# Side-chain swaps in an antibody Fv against glutamate 5-kinase

The starting design was an antibody Fv modelled with loops from both chains resting against bacterial glutamate 5-kinase.

Target sequence: MDCPCAARAGTLTVDAGAREAIVGGKRSLLPSGVRHVDGDFGRGDPVDLADAHGAVFARGLSAYDANELRRIAGRHTADIEAVLGYRYLDEAVHRDDLAVL

Starting design: VH: QVQLVQSGAEVVKPGASVKVSCKASGYTDTAYDFHWVRQAPGQGLEWIGSIFVAPGDTNYAQKFQGRATLTVDTSISTAYMELSRLRSDDTAVYYCTRYDEDTEIEFDVWGKGTTVTVSS VL: DIVMTQTPLSLSVTPGQPASISCKSSQSVYNDYSGDLLSWYLQKPGQSPQSLIYKASNRASGVPDRFSGSGSGTDFTLKISRVEAEDVGVYYCGQLIGFTATFGSGTKVEIK

Predicted structure:
Amino acid sequence: MDCPCAARAGTLTVDAGAREAIVGGKRSLLPSGVRHVDGDFGRGDPVDLADAHGAVFARGLSAYDANELRRIAGRHTADIEAVLGYRYLDEAVHRDDLAVL
Amino acid sequence: QVQLVQSGAEVVKPGASVKVSCKASGYTDTAYDFHWVRQAPGQGLEWIGSIFVAPGDTNYAQKFQGRATLTVDTSISTAYMELSRLRSDDTAVYYCTRYDEDTEIEFDVWGKGTTVTVSS
Amino acid sequence: DIVMTQTPLSLSVTPGQPASISCKSSQSVYNDYSGDLLSWYLQKPGQSPQSLIYKASNRASGVPDRFSGSGSGTDFTLKISRVEAEDVGVYYCGQLIGFTATFGSGTKVEIK
């Protein structure tokens, strides 16, 4: 039986440059800063942002579902439409939906 | 200091598979990708694919999709590249290298290469 | 996939003279956070490749200051201000956007 409170969480592994921009510069997470997508989640679901060592440094609401993020991870924002066939948002996690821990 | 130590030379027949290993010494960290690059005699560098150590996500060059299989055993810090359905034009030196996630420096450490010869 | 085009394919240089190698990518190699993800490598005869330049212009550890990289987006240049005998080998540019890598075809540098 799935736990309702835990079943939708995911983790995005974030590259070092993106981590610095988010923590120090309070910037959004863009697809180019996403290294790995763990879990199964939908648009608007809460996700953890972790560094390459697995240390969670922020939490936010994902703009895309897990499968969409896997396809655009590491890609420039300008490439989203070419990869997905559409562009919902420019960000993987918008800064307004992001809390640094 | 990180070193990438590769397994020894292989001679194999067409149609067979080969599995090359690459051991990272001085590391138990899961913060990097292993990458595989080959070089046929007299030719340039050809990227085969990569594996993100945790959780083992792979990416392959289109040419190798379906023939190459990358794995990692984190308990011994060792990556493996298996190439199936070998042909004579797979004869090459196979290098492992890494992408360091912390520094974002690509391919700063290379193995010495593993010579794979495909002959009948 | 991103195609990397190097020119020239071969270069014969008098010792002490400068050398310049061009690398052009079919698509931008710019990352929003990290800048241009373009690297240069040297493969000396009988050796594995070694890193020279990363992120377009940063020298790898132990690389002499006669090596410099420049460029942005799709056009990149490696310069050697004064070629020495130890610089002989094949030079490659490479990129790593979207977790896939591609290399240029290589530039063979020889001393004449």
């Amino acid at each position: 039986m799935d736990c309702p409170c835990a079943a939708r969480a995911g983790t995005l592994t974030v590259d070092a440059g993106a981590r610095e921009a988010i923590v120090g510069g309070k910037r959004s997470l863009l697809p180019s800063g996403v290294r790995h997508v763990d879990g199964d989640f939908g648009r608007g679901d809460p996700v953890d942002l972790a560094d390459a060592h697995g240390a969670v440094f922020a939490r936010g609401l994902s703009a895309y579902d897990a499968n969409e993020l896997r396809r655009i991870a590491g890609r420039h924002t300008a490439d989203i439409e070419a990869v997905l066939g559409y562009r919902y948002l420019d960000e993987a996690v918008h800064r307004d939906d992001l809390a640094v821990l | 200091q990180v070193q990438l130590v590769q397994s020894g030379a292989e001679v194999v027949k067409p149609g067979a598979s080969v599995k090359v290993s690459c051991k990272a010494s001085g590391y138990t960290d899961t913060a990097y990708d292993f990458h595989w690059v080959r070089q046929a005699p007299g030719q340039g560098l050809e990227w085969i694919g990569s594996i993100f150590v945790a959780p083992g996500d792979t990416n392959y060059a289109q040419k190798f999709q379906g023939r190459a299989t990358l794995t990692v055993d984190t308990s011994i810090s060792t990556a493996y590249m298996e190439l199936s359905r070998l042909r004579s034009d797979d004869t090459a030196v196979y290098y492992c290298t890494r992408y360091d996630e912390d520094t974002e420096i690509e391919f700063d450490v290379w193995g010495k290469g593993t010579t794979v010869t495909v002959s009948s | 996939d991103i195609v990397m085009t190097q020119t020239p394919l071969s270069l014969s240089v008098t010792p002490g003279q400068p050398a310049s190698i061009s690398c052009k990518s079919s698509q931008s190699v710019y990352n929003d956070y990290s800048g241009d993800l373009l690297s240069w490598y040297l493969q000396k005869p009988g050796q594995s490749p070694q890193s020279l330049i990363y992120k377009a212009s940063n020298r790898a550890s132990g690389v002499p200051d006669r090596f410099s990289g420049s460029g942005s987006g799709t056009d990149f240049t490696l310069k050697i201000s004064r070629v020495e005998a130890e610089d002989v080998g094949v030079y490659y540019c490479g990129q790593l956007i979207g977790f896939t890598a591609t290399f240029g075809s290589g530039t063979k540098v020889e001393i004449k």

Residues are numbered sequentially along each chain. The heavy chain gathered around target Arg35, His36, Ala52 and His53, with its Asp33 and Glu101 forming salt bridges to the arginine. Light-chain Tyr33 lay among target Gly17, Ala18, Ala21, Arg27, Leu30, Ser32 and Gly33, and hydrogen-bonded to the backbone of target Ser28 and Leu30.

All structures and binding effects here are model predictions, and experiments might show otherwise. Each design was made from the current lead, and its swaps were kept only if it became the new lead.

## Light-chain p.Leu96Gly

The predicted effect of light-chain p.Leu96Gly was that binding became neither stronger nor weaker. Neither residue at this CDR-L3 position made lasting contact with the target, which may explain why removing the side chain mattered little.

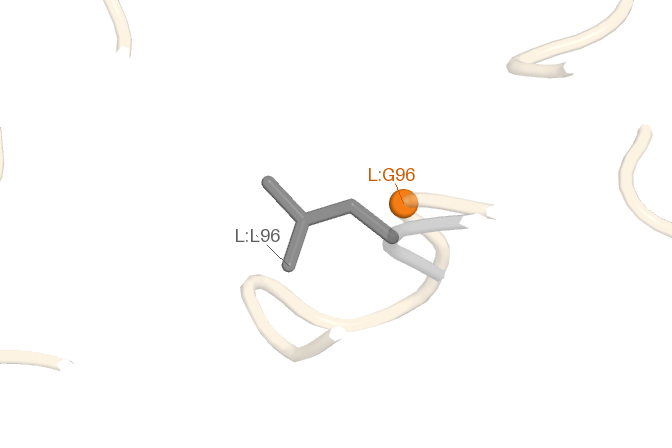
Light-chain p.Leu96Gly, with the old side chain gray and the new residue orange; target residues, blue in close-ups, are too distant to appear here. Dashes in these pictures mark polar contacts in a single prediction; the text counts only contacts that most of the models share.

## Light-chain p.Asn31Gln + p.Tyr33Met

With light-chain p.Asn31Gln + p.Tyr33Met, binding dropped sharply, per the model. In CDR-L1, Asn31 had hydrogen-bonded to the backbone of target Ser32, while Tyr33 covered the surrounding surface. The variant could not be placed reliably, so its contacts were unknown. Losing the aromatic ring was a plausible cause, but the swaps were not separated.

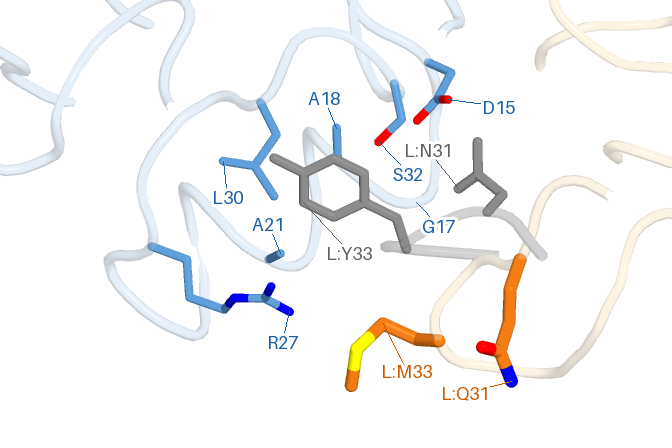
Light-chain p.Asn31Gln + p.Tyr33Met laid onto the earlier pose, near target Ala18, Arg27, Leu30 and Ser32.

## Light-chain p.Tyr33Phe + p.Phe99Ile

Swapped into the current lead, light-chain p.Tyr33Phe + p.Phe99Ile severely impaired predicted binding, and the modelled placement was uncertain. Phenylalanine kept the ring at position 33 but lacked its hydrogen-bonding hydroxyl. Isoleucine removed a CDR-L3 ring that had rested against target Arg35, Ala73 and Gly74. Either loss could have contributed.

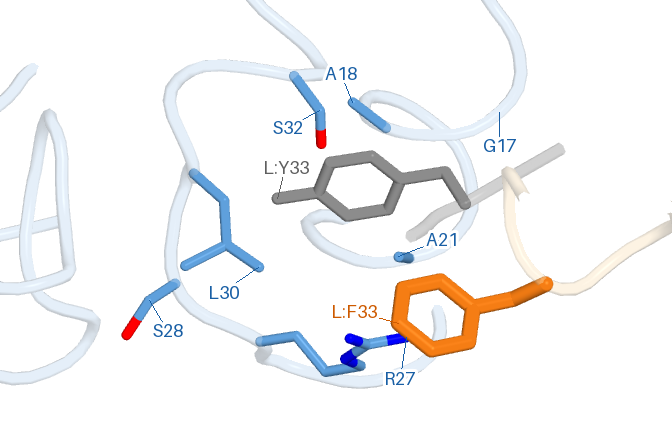
Light-chain p.Tyr33Phe laid onto the earlier pose, beside target Arg27, Ser28 and Leu30.

## Heavy-chain p.Tyr99Gln + light-chain p.Tyr33Phe

After heavy-chain p.Tyr99Gln + light-chain p.Tyr33Phe, the binder was predicted to hold the target far more loosely than the current lead did. Heavy-chain Tyr99 in CDR-H3 had leaned on target Arg35, and no trustworthy arrangement emerged for the variant. Suspicion again fell on the missing light-chain hydroxyl, although its effect was not isolated.

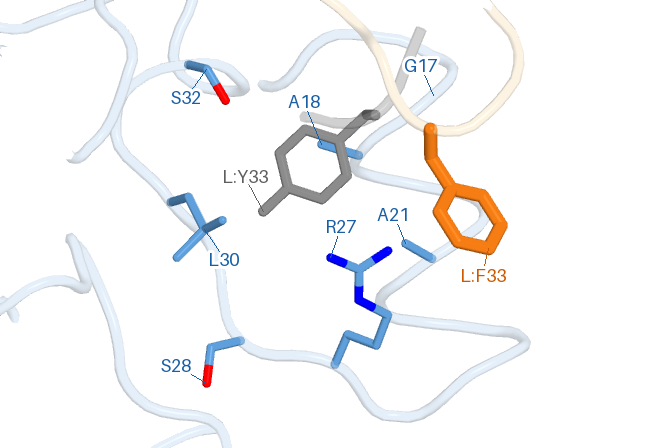
Light-chain p.Tyr33Phe superimposed on the earlier pose, among target Gly17, Ala21, Ser28 and Leu30.

## Heavy-chain p.Asp29Gln + p.Asp33Glu

Predicted affinity for the heavy-chain p.Asp29Gln + p.Asp33Glu variant stayed about the same. In CDR-H1, Glu33 preserved the salt bridge to target Arg35, and Gln29 gave up only a glancing contact with target His53. The flexible arginine apparently accommodated an acid of either length.

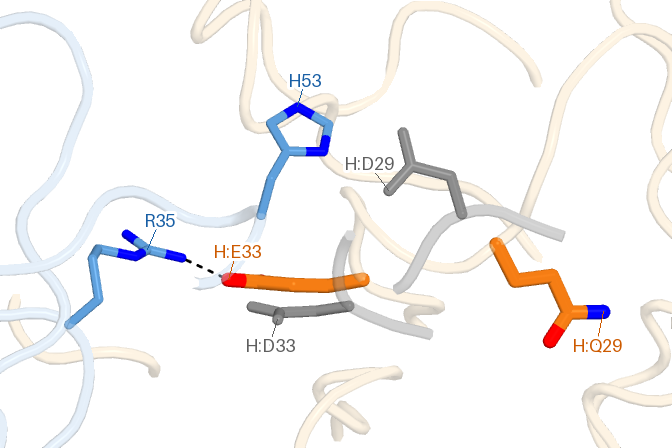
Heavy-chain p.Asp29Gln + p.Asp33Glu with target Arg35 and His53.

## Heavy-chain p.Glu104Tyr + light-chain p.Tyr30Thr

The expected effect of heavy-chain p.Glu104Tyr + light-chain p.Tyr30Thr was little change in binding. Heavy-chain Glu104 had sat near the like charge of target Asp15, whereas tyrosine hydrogen-bonded to that residue. The smaller light-chain Thr30, however, lost most of the contact with target His76. A gain and a loss may have cancelled.

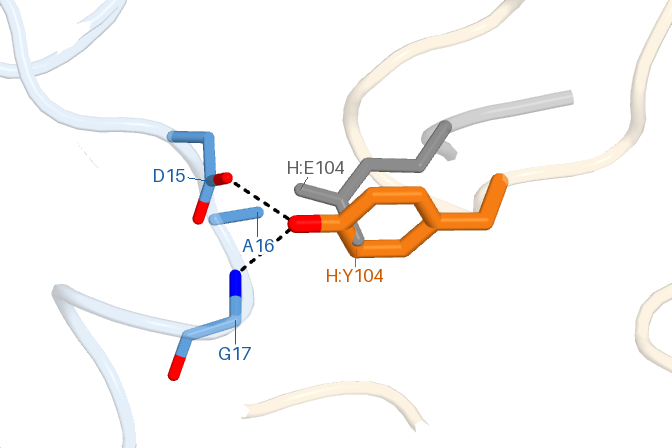
Heavy-chain p.Glu104Tyr with target Asp15, Ala16 and Gly17.

## Heavy-chain p.Tyr99Asp

When heavy-chain p.Tyr99Asp was tried, binding held steady, per the model. The ring's contact with target Arg35 disappeared, and aspartate formed no salt bridge in its place. This tyrosine therefore seemed dispensable, which pointed further toward light-chain p.Tyr33Phe as the costly partner of heavy-chain p.Tyr99Gln.

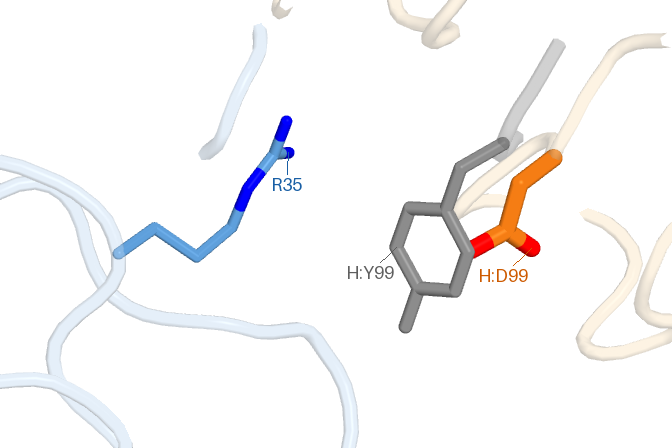
Heavy-chain p.Tyr99Asp with target Arg35.

## Light-chain p.Asp32Glu

Introduced into the current lead, light-chain p.Asp32Glu boosted predicted binding, and this design became the lead. In CDR-L1, Asp32 had touched target Leu30 and hydrogen-bonded to target Ser32 and His76. Glutamate kept the Leu30 and Ser32 contacts, lay against target His76 and Thr77, and hydrogen-bonded to the threonine's side chain and backbone. Its extra methylene probably let the same charge reach better partners.

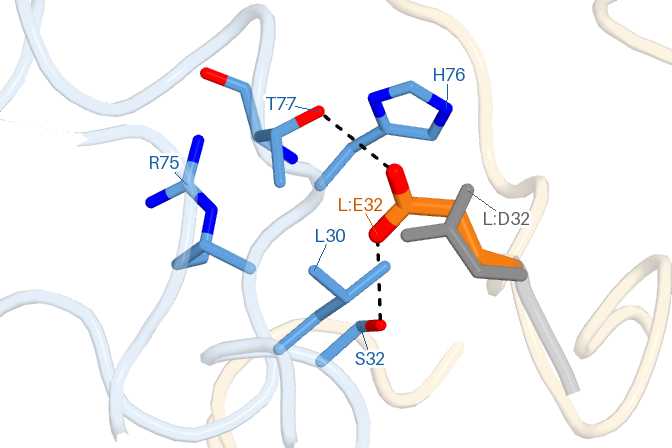
Light-chain p.Asp32Glu with target Leu30, Ser32, His76 and Thr77.

## Heavy-chain p.Ala31Leu

After heavy-chain p.Ala31Leu, the modelled binder held the target more loosely than the current lead did. Alanine in CDR-H1 had rested on target Ala52, and leucine reached target His53 as well. The contacts did not explain the decline.

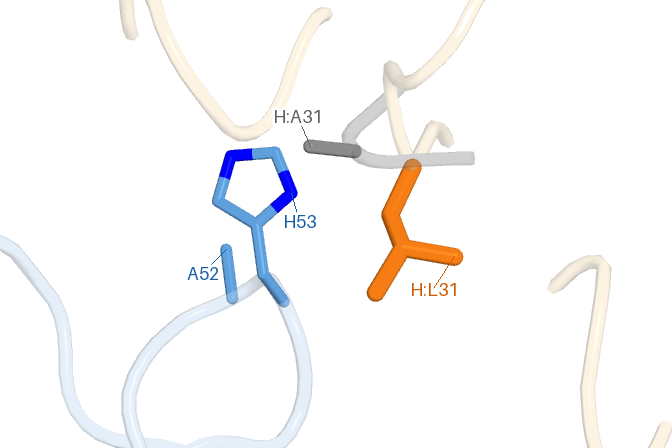
Heavy-chain p.Ala31Leu with target Ala52 and His53.

## Heavy-chain p.Asp29Ser + light-chain p.Gly98Tyr

Predicted affinity for heavy-chain p.Asp29Ser + light-chain p.Gly98Tyr was essentially unchanged. Serine, like aspartate, only grazed target His53. Where glycine had skimmed the surface, light-chain Tyr98 lay against target Gly74 and Arg75 and hydrogen-bonded to target Asp79. Heavy-chain contacts lost at target Arg35 and His36 may have offset those additions.

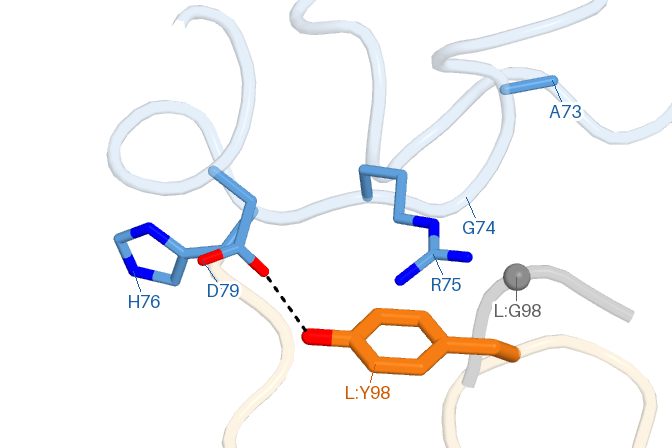
Light-chain p.Gly98Tyr with target Gly74, Arg75 and Asp79.

## Heavy-chain p.Ala31Gly + p.Asp102Phe

Heavy-chain p.Ala31Gly + p.Asp102Phe was predicted to result in weaker binding. Glycine kept little of alanine's contact with target Ala52. In CDR-H3, phenylalanine still met target His53 but could not reproduce aspartate's hydrogen bond, and heavy-chain Glu101 came near the like-charged target Asp15. Any of these changes might have been responsible.

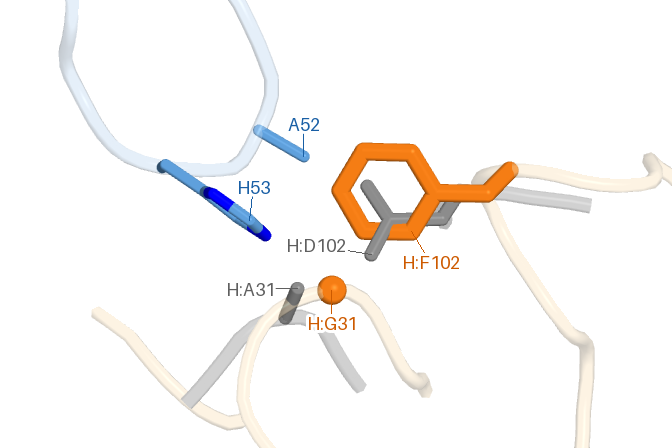
Heavy-chain p.Ala31Gly + p.Asp102Phe with target Ala52 and His53.

## Heavy-chain p.Ala54Arg + light-chain p.Ala56Val

With heavy-chain p.Ala54Arg + light-chain p.Ala56Val, binding rose, per the model, and both swaps were carried forward. Alanine in CDR-H2 had made no lasting contact, whereas the long arginine reached target His53. Light-chain position 56 in CDR-L2 stayed off the interface. Arginine was thus the likelier contributor, though neither swap was tested alone.

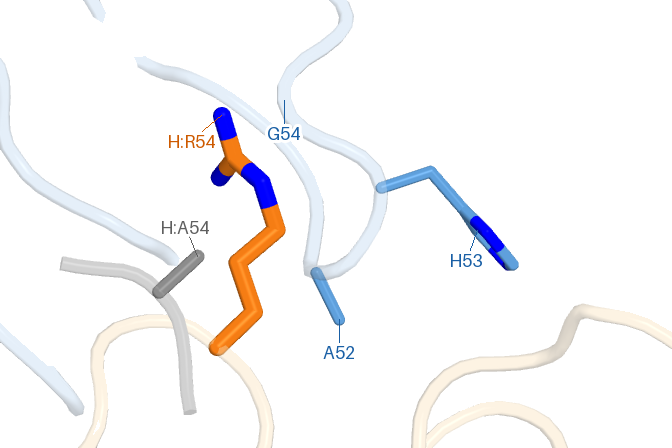
Heavy-chain p.Ala54Arg with target Ala52, His53 and Gly54.

## Heavy-chain p.Pro55Ala + light-chain p.Gly98Asn

Swapped into the current lead, heavy-chain p.Pro55Ala + light-chain p.Gly98Asn strengthened computed binding, making this the new lead. Alanine retained proline's contact with target His36. Asparagine settled against target Arg75, where glycine had merely brushed target Gly74. Heavy-chain Arg54 also gained a hydrogen bond to target Thr13 and contact with target Ala52. Removing the rigid proline may have let CDR-H2 adjust, but the credit belonged to the pair.

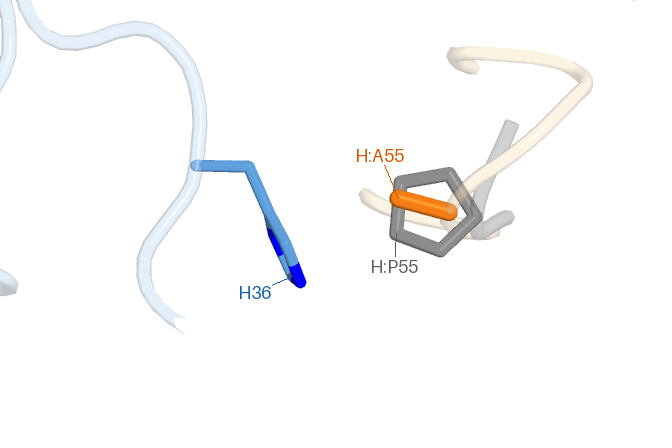
Heavy-chain p.Pro55Ala with target His36.

## Light-chain p.Glu32Val

After light-chain p.Glu32Val, the binder was expected to grip the target less tightly than the current lead did. Valine still touched target Leu30 but lost the hydrogen bonds to target Ser32 and Thr77 and the contact with target His76. Together with the aspartate comparison, this suggested a need for both reach and polarity.

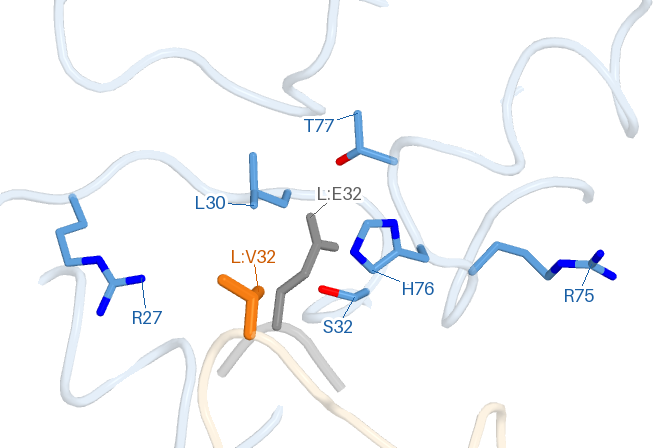
Light-chain p.Glu32Val with target Leu30, Ser32, His76 and Thr77.

## Light-chain p.Asn31Gly + p.Asn98Asp

Predicted affinity for light-chain p.Asn31Gly + p.Asn98Asp went down. Glycine forfeited the hydrogen bond to the backbone of target Ser32. Aspartate touched target Gly74 instead of Arg75 and brought a negative charge near target Asp79. The missing bond, charge repulsion or both could account for the result.

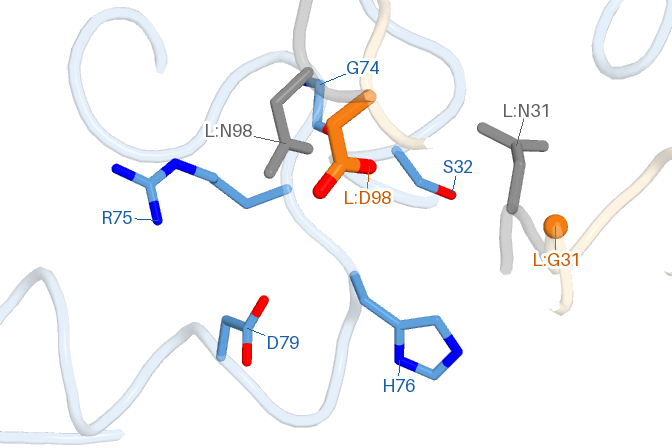
Light-chain p.Asn31Gly + p.Asn98Asp with target Ser32, Gly74, Arg75 and Asp79.

## Heavy-chain p.Asp29Thr

The expected effect of heavy-chain p.Asp29Thr was binding of much the same strength. In the current lead, Asp29 hydrogen-bonded to target His53, whereas threonine had no persistent contact. Heavy-chain Asp102 also lost its bond to that histidine, suggesting that these bonds contributed little.

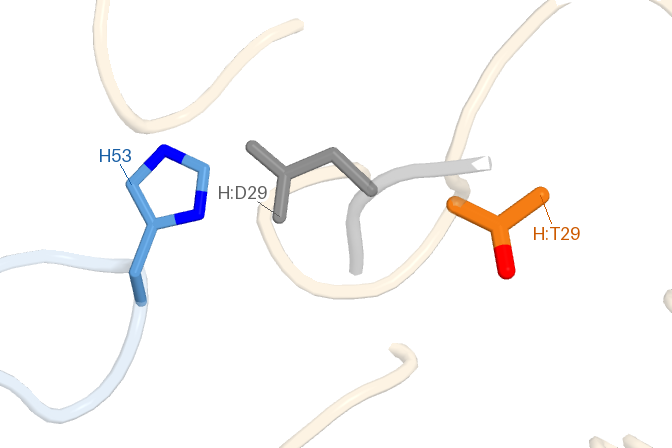
Heavy-chain p.Asp29Thr with target His53.

## Heavy-chain p.Asp33Ala + p.Phe52Met

When heavy-chain p.Asp33Ala + p.Phe52Met was tried, modelled binding remained about level. Alanine gave up a salt bridge to target Arg35, as did heavy-chain Asp57. Methionine in CDR-H2 met target Arg35 and His36, where phenylalanine had met target Thr13, Arg35 and Ala52. The contacts left this tolerance unexplained.

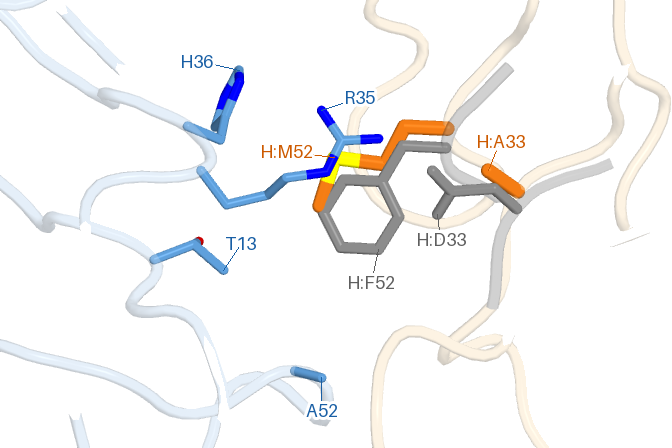
Heavy-chain p.Asp33Ala + p.Phe52Met with target Thr13, Arg35, His36 and Ala52.

## The final design

The best design combined heavy-chain p.Ala54Arg + p.Pro55Ala with light-chain p.Asp32Glu + p.Ala56Val + p.Gly98Asn. It was predicted to bind far better than the start, and its interface was modelled with confidence.

Final design: VH: QVQLVQSGAEVVKPGASVKVSCKASGYTDTAYDFHWVRQAPGQGLEWIGSIFVRAGDTNYAQKFQGRATLTVDTSISTAYMELSRLRSDDTAVYYCTRYDEDTEIEFDVWGKGTTVTVSS VL: DIVMTQTPLSLSVTPGQPASISCKSSQSVYNEYSGDLLSWYLQKPGQSPQSLIYKVSNRASGVPDRFSGSGSGTDFTLKISRVEAEDVGVYYCGQLINFTATFGSGTKVEIK

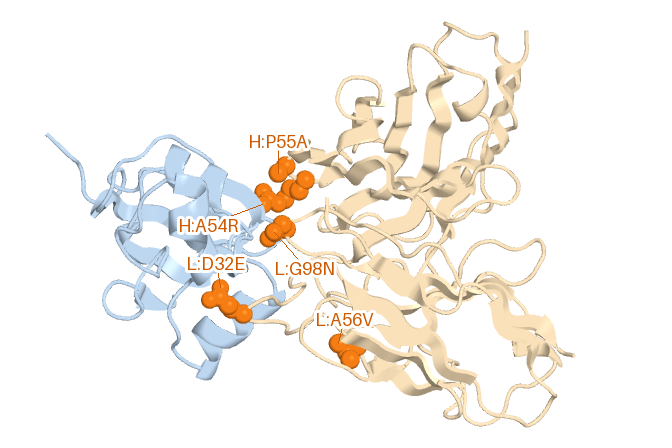
The final complex, with the target pale blue, the binder pale orange and side chains that differ from the start as orange spheres.

## What the target wanted from a binder

The predictions favored a light-chain CDR-L1 that combined broad packing with hydrogen bonding. The clearest preference was at position 32, where glutamate spanned target Ser32 and Thr77 and outperformed both aspartate and valine. Tyrosine appeared important at 33, since every design lacking it fared far worse, though each carried another swap. Similarly indirect evidence supported asparagine at 31 and, in CDR-L3, phenylalanine at 99. At light-chain 98, near target Asp79, paired swaps favored neutral asparagine and cautioned against an acid.

On the heavy chain, the predictions favored a long arginine at 54 and a small alanine at 55, facing target Thr13, His36 and the loop around His53, although each arrived with a light-chain swap. Alanine suited position 31, where leucine was best avoided and glycine fared worse when paired with phenylalanine at 102. Acidic residues surrounded target Arg35 in the final design, yet heavy-chain positions 29, 33, 52, 99 and 104 all accepted replacement in at least one design. Added bulk or extra contacts alone did not reliably improve predicted binding.